Substitutions in a minibinder against a Nudix hydrolase domain

The target, a Nudix hydrolase domain-containing protein, has the sequence: MSFGLHSKRKTCSRPSERTKNADDGTVNDMTTCDECNGWLNPALAADAAVRRGDTVLLIQRKHAPMAGAWALPGGFVDQGEDPVHAAVRELKEETGIDGHSPRLLMVMGDPKRDPRKHIVSVVYEITEDGTQNPVGGDDAADAKFWPIDTVLSGELELAGDHLEILTNWLQ

The starting design, a helical minibinder of 68 residues, is: MDYEKLTFAQALFIAWMLAYNEKELKELSKEGAKILIEKMDEHAKKAGIVYEGEDREAYDTIKKHLAQ

Computed backbone of the complex, before any changes:
């Protein structure tokens, strides 16, 4: 999910091609931007999976897309940034939690997981000391630890494919 | 798809996906569209939000489809 789409960094602008899709899966989809003549690569996001006992840390989205839904902390990887660093950075920015000892959990790479563009998300499990109270920041309206049972029951309104991520991680 | 089983946020996400896929939108039944709108209305109410941006565009797309 492209929750950090408003990053200051641009590789290529996304023009009025919201109806364009990769339905035929051709490898000849546009490889360079017709505006800037740069390479058109999938966008890369990093998500932070933080568990505290039988609870998990989620943020509530403030703005579109999917305003009001809950999601893992995360956002776009900056140009020149290691994805693992982006996960820790976004965790801090959105929740105030200092994370460490990241471990790769999974990659969410379905080209159609975001209808606007091809976004790959790398999900890291991140350890924290249990001493900080989360506070919603940046683009998050709220941040809190939710009981795993509540999250996995489908009771909580989750953005995008984040229920799939959480289910694969916690079951 | 069994739209009745969607959560409220899932209904919003599905509407968002359909807004970007005209072929699948055309296959959406009026009953499915009605259920999606009802769930999106409930999500906005529970979350205390008014749909804006891409969320509003998706909502309006489904409403227009339902009205035809």

The site consists mostly of target loops, including A64 to A67, K112 to R116 and E155 to G160, along with G68 and A69 in a strand. The binder's first helix lays F8, A9, L12, F13, W16, M17 and Y20 across it, while binder T7 and the backbone of F8 and A9 hydrogen-bond to target E157. Binder H43, I49 and D55 meet the target stretch from A64 to G68, and binder E54 forms a salt bridge with target R116.

All structures and outcomes here are predictions, and none has been tested by experiment. Each mutant is made from, and compared with, the best design so far, called the template. Substitutions always refer to the binder.

The first mutant combines A9R, Y20F, N21R and D55Q, and computed binding falls sharply. No reliable pose emerges, so only the old contacts can be read. A9 lies against target E157, and D55 hydrogen-bonds to the backbone of target M66 and A67. Longer side chains may fit neither place, but their effects cannot be separated.

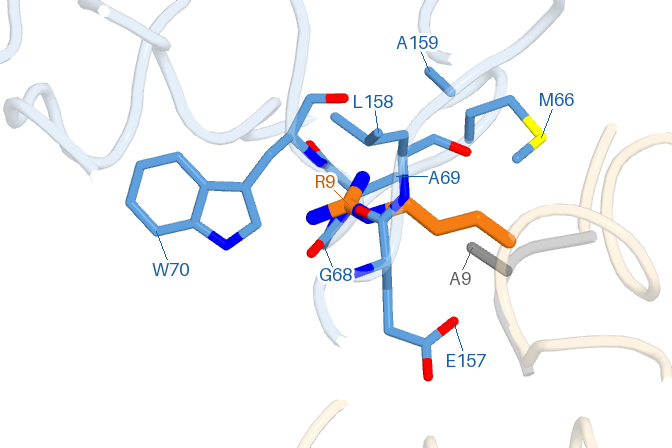
A9R near target M66 and E157, with the mutant laid onto the template's pose; in the close-ups the old side chain is gray, the new one orange and the target blue. Only one of the repeated predictions is pictured each time, with dashes for its possible hydrogen bonds; the description keeps to bonds found in a majority of the models.

F13Y with D55E is strongly disfavored by the calculation, which cannot place the mutant with confidence. Both changes are chemically modest. Tyrosine adds a hydroxyl to a ring that packs on target M66 and G160, and glutamate keeps the charge of D55 but extends it by one carbon. Either could upset a close fit.

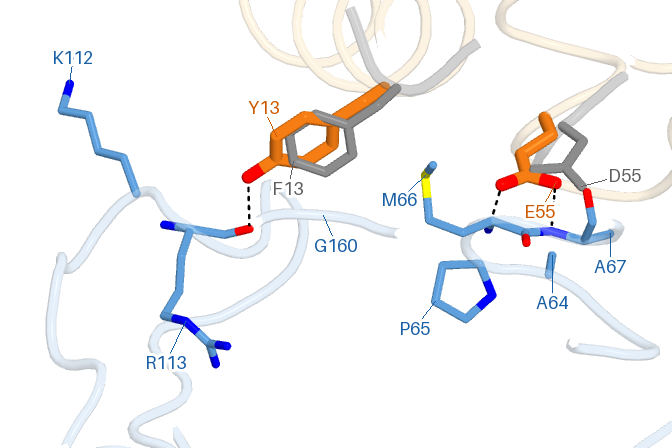
D55E and F13Y with target A64 to A67, K112, R113 and G160.

With Q10L, K46F, I49V and E54K, the modelled interaction gets much weaker, and the pose is uncertain. Binder Q10 and K46 have little contact to lose, while I49 rests on target A67. E54K puts a positive charge where glutamate paired with target R116, a plausible but unproven cause.

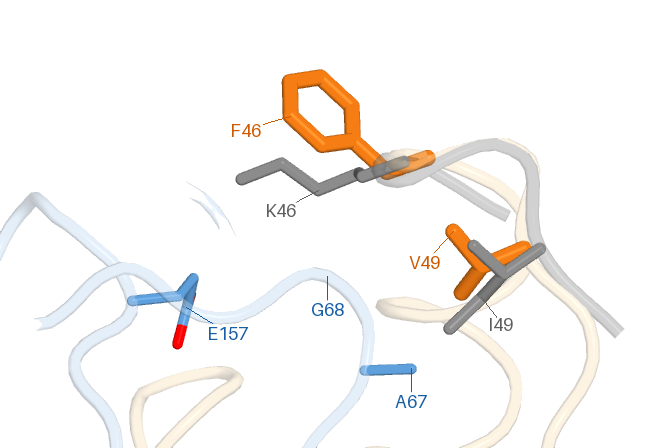
I49V and K46F near target A67, G68 and E157, laid onto the template's pose.

The pair H43I and D55A is predicted to be very harmful and yields no dependable complex. Both original side chains hydrogen-bond to the target backbone, H43 at A67 and D55 at M66 and A67. Neither replacement side chain can do so, which probably leaves this loop without polar partners.

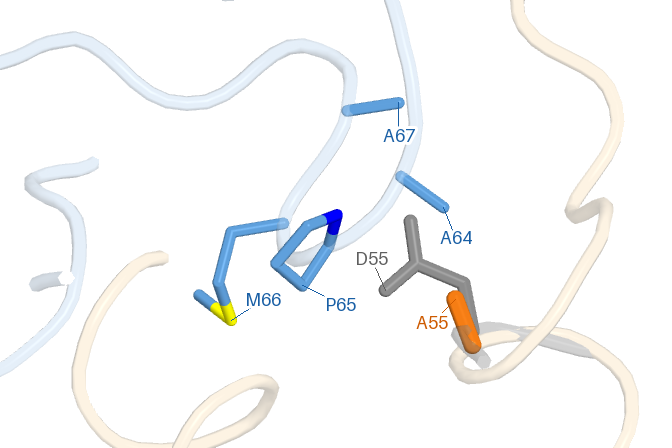
D55A beside target A64 to A67, laid onto the template's pose.

A mutant carrying F13L, Y20A, N21D and E54D is far inferior by the score, again without a settled pose. It removes the rings that cover target M66 and G160 (F13) and P115 and R116 (Y20), and shortens the acid that reaches R116. Reduced packing and reach may both contribute.

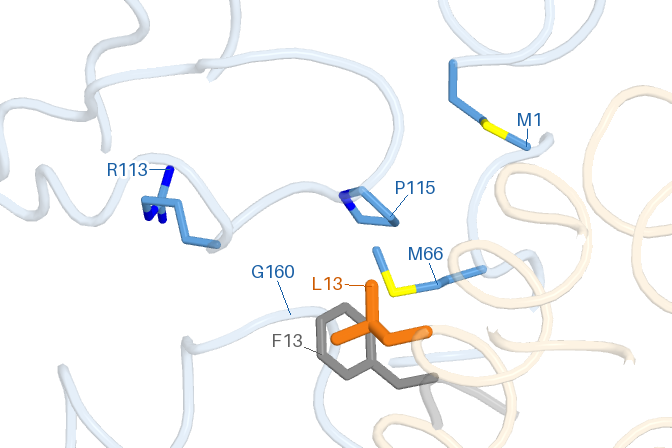
F13L among target M66, R113, P115 and G160.

F8A, L12F, W16D and Y20F together send computed binding far down, and no convincing pose remains. The most drastic change is W16D. Tryptophan spans target P65 and D114 to R116, whereas aspartate offers little surface and brings a like charge near D114. The other substitutions may share the blame.

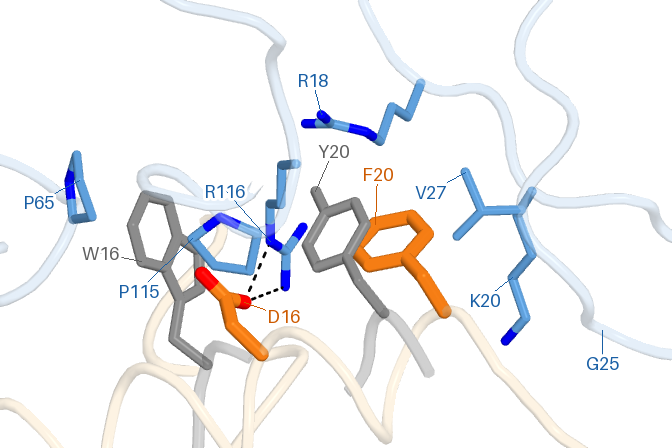
W16D and Y20F with target P65, P115 and R116.

A9N on its own is strongly disfavored. The calculation finds no trustworthy pose, and here a single residue is responsible. Alanine packs on target E157 while its backbone hydrogen-bonds to that residue. A larger, polar side chain probably prevents this close approach of the helix.

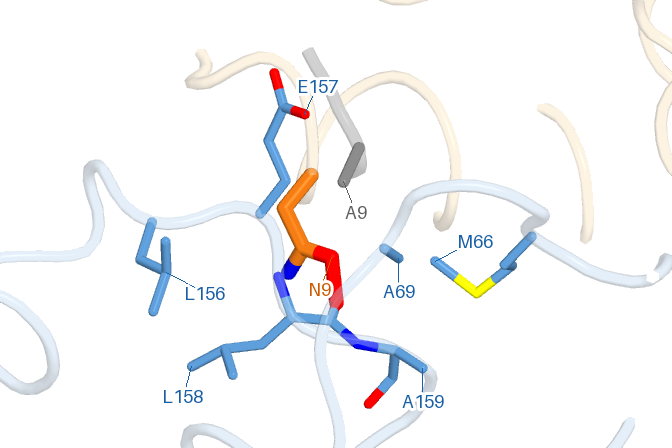
A9N beside target M66, A69 and L156 to A159.

The single substitution I49E also makes the modelled interaction much weaker, leaving the binder's placement in doubt. Isoleucine, in a binder loop, packs on target A67. A carboxylate is costly to shield from water and is presumably a poor partner for that methyl group.

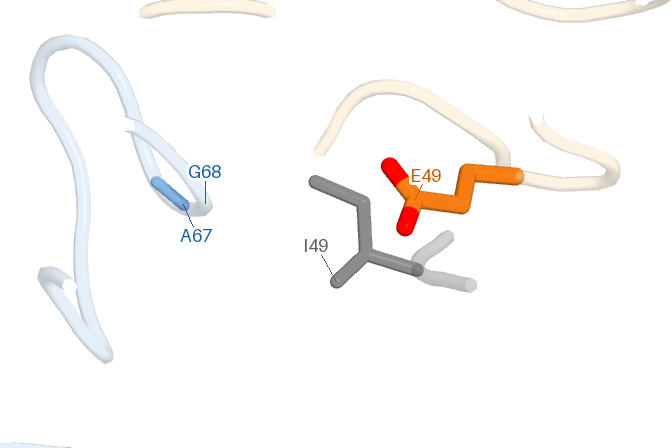
I49E next to target A67 and G68.

For I49N with E54F, the score is far inferior and the pose unresolved. Position 49 again becomes polar beside target A67, and phenylalanine cannot keep the salt bridge to target R116. The result is consistent with a preference for a nonpolar residue at 49, though it does not isolate one.

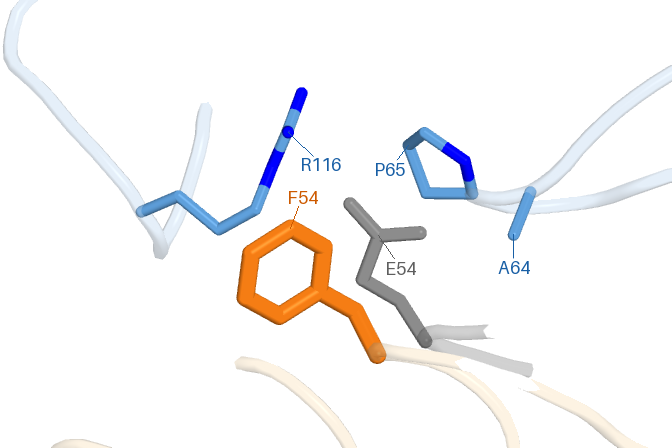
E54F near target A64, P65 and R116.

F8L makes computed binding go up by a large margin, and this mutant becomes the template. Leucine, near the start of the first helix, keeps both the packing on target E157 and the backbone hydrogen bond to it. The contacts therefore do not explain the gain, although a smaller, more flexible side chain may settle more easily there.

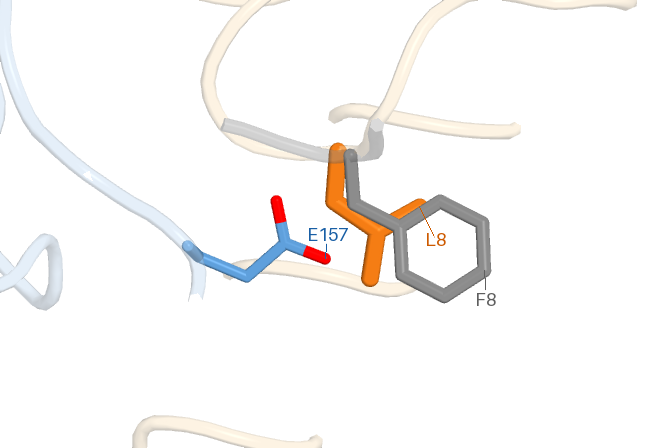
F8L against target E157.

A47L is predicted to be very harmful and is not kept. Leucine in the third helix still touches target G68, but binder H43 loses its packing on G68 and binder I49 its packing on A67. New contacts from binder Y20 to target K20 and binder E54 to target P65 do not compensate. With these neighbors, the added bulk seems to displace existing packing.

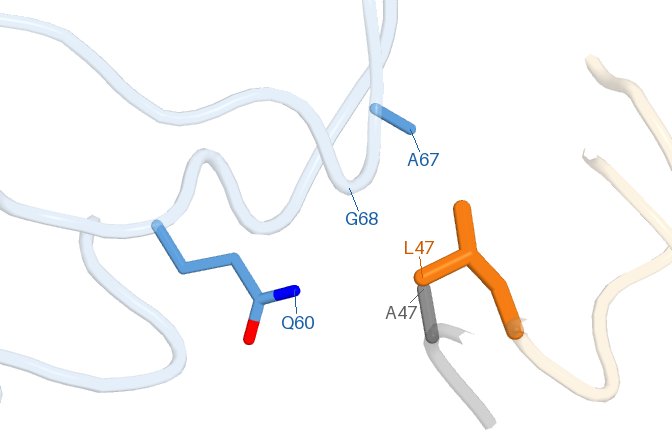
A47L near target Q60, A67 and G68.

M17R with I49V is favored by the calculation, and both substitutions enter the template. Valine keeps the nonpolar contact with target A67, while arginine only grazes target P115, on which methionine packed. Binder F13 now reaches P115, and binder Y20 and E54 gain contacts with target K20 and P65, respectively. Neither substitution can take sole credit, but valine is evidently acceptable at 49, despite its presence in an earlier, much weaker mutant.

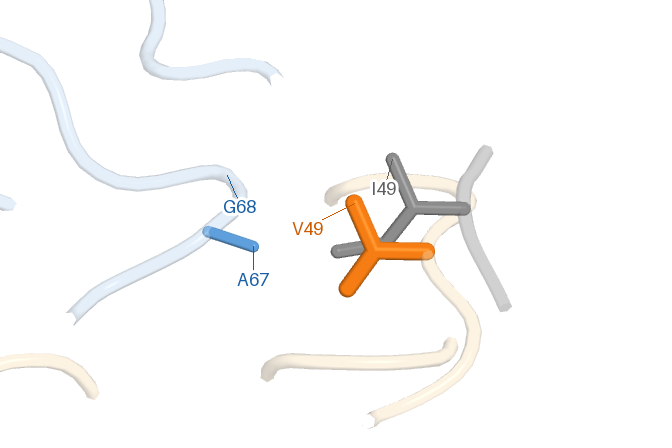
I49V beside target A67 and G68.

With F13K, the modelled interaction gets weaker, so phenylalanine stays. Lysine hydrogen-bonds to the backbone of target L158 and G160 but gives up the ring's packing on M66, P115 and G160. Binder T7, L8 and A9 also lose their hydrogen bonds to target E157, which instead meets binder H43 and forms a salt bridge with binder K46. The new polar contacts apparently do not repay these losses.

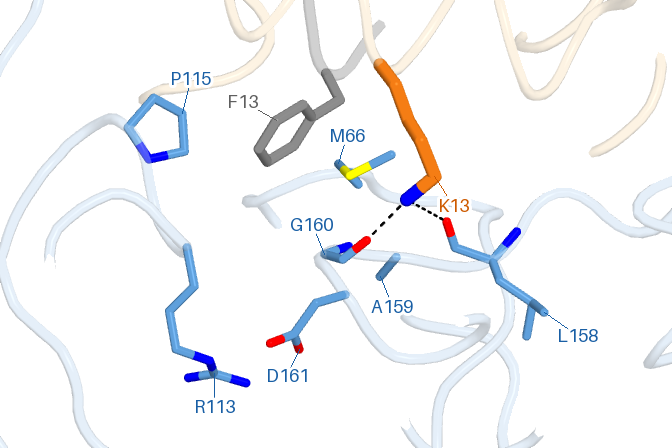
F13K among target M66, R113, P115 and L158 to D161.

A9F with D55Q is far inferior by the score, and no confident complex is obtained. Phenylalanine brings a large ring to the close contact with target E157, and glutamine is a longer, uncharged replacement for the aspartate that binds the backbone of target M66 and A67. Crowding at 9 would agree with A9N, but either change could be responsible.

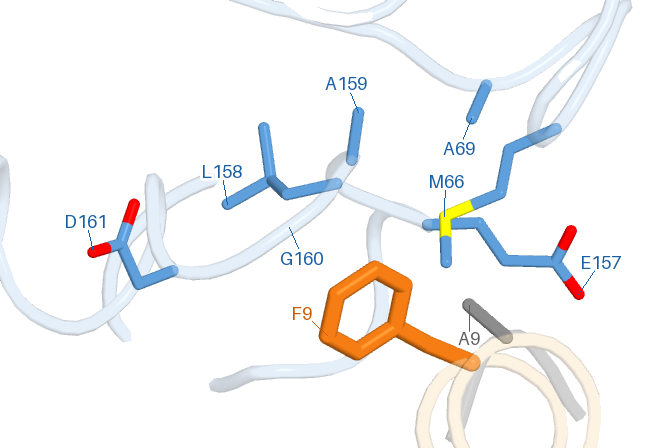
A9F with target M66, A69 and E157 to D161.

Computed binding drops steeply for A19E, G53N, E54L and D55L, which leave no credible pose. Binder A19 and G53 only brush target K20 and A64, respectively. The leucines remove both the salt bridge to target R116 and the hydrogen bonds to the backbone of M66 and A67, the more evident losses in this group.

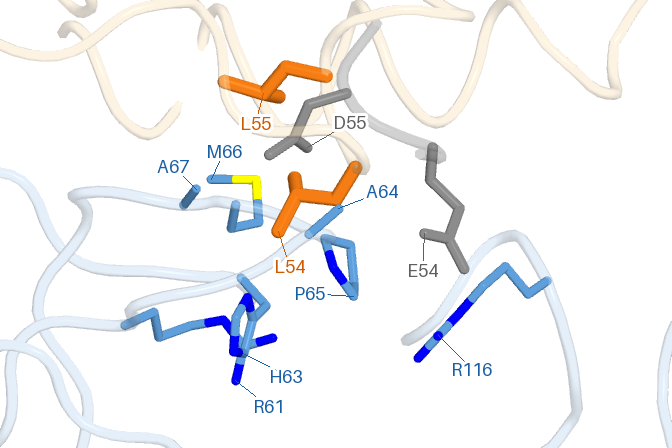
E54L and D55L near target A64 to A67 and R116, laid onto the template's pose.

The combination of L12M, Y20L, H43Y and A47L is predicted to be helpful, and all four are carried forward. Methionine keeps the packing on target M66, and leucine at 20 stays on target P115 and R116 while leaving K20. Where histidine hydrogen-bonded to the backbone of target A67, the longer tyrosine bonds to that of M66, A67 and A69 and packs on E157. Binder L47 touches target G68 and E157, and binder K46 gains a hydrogen bond to the backbone of target E155.

Binder F13 and R17 also gain packing, on target R113 and P115 respectively, whereas binder T7 loses its bond to target E157 and binder W16 loses contact with target M66 and D114. A47L was strongly disfavored alone, so its effect appears to depend on its surroundings, perhaps on Y43. No mutant separates these contributions.

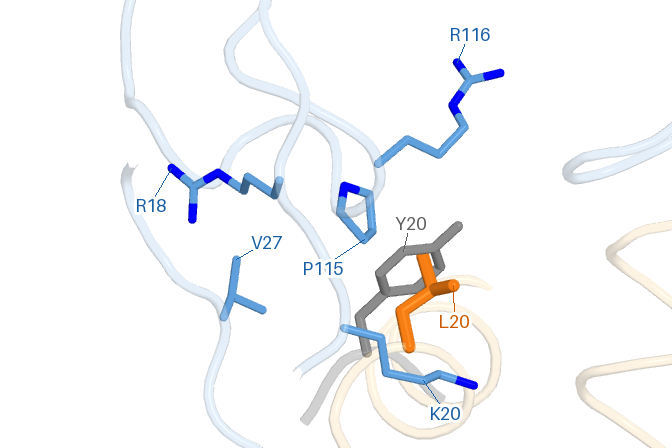
Y20L with target K20, V27, P115 and R116.

This mutant is the best design overall, far superior to the start by the score and with a confidently predicted interface. It carries F8L, L12M, M17R, Y20L, H43Y, A47L and I49V, giving the sequence: MDYEKLTLAQAMFIAWRLALNEKELKELSKEGAKILIEKMDEYAKKLGVVYEGEDREAYDTIKKHLAQ

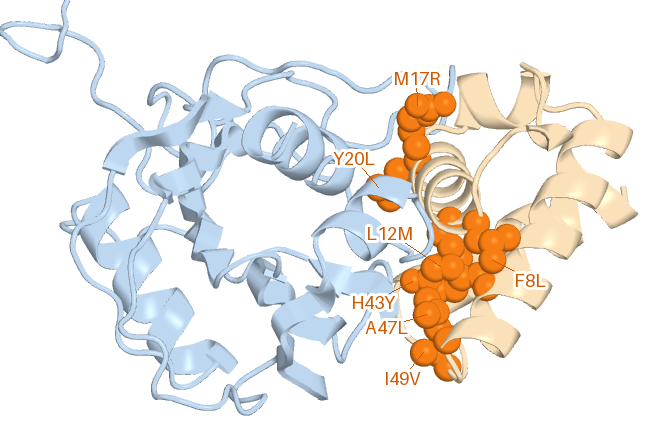
The whole final complex, with the target pale blue, the binder pale orange and the side chains that differ from the start as orange spheres.

Against this target, the predictions favor a largely nonpolar first helix covering target M66, P65 and P115, with one end held close to target E157. At that end, binder position 8 does better with leucine than with phenylalanine, and position 9 seems to need a side chain as small as alanine. Along the helix, the favored design has methionine at 12, aromatic rings at 13 and 16, and leucine at 20.

The target backbone from M66 to A69 is served by hydrogen-bonding side chains, binder Y43 and D55, while binder K46 pairs with target E157. Binder E54 packs on target A64 and P65 in the final model, without its earlier salt bridge. Every mutant that replaces E54 or D55 is strongly disfavored, although neither is ever changed alone. Position 49 suits a branched nonpolar residue such as valine. The calculations argue against larger residues at 9, lysine at 13, a negative charge at 49, and leucine at 47 without accompanying changes.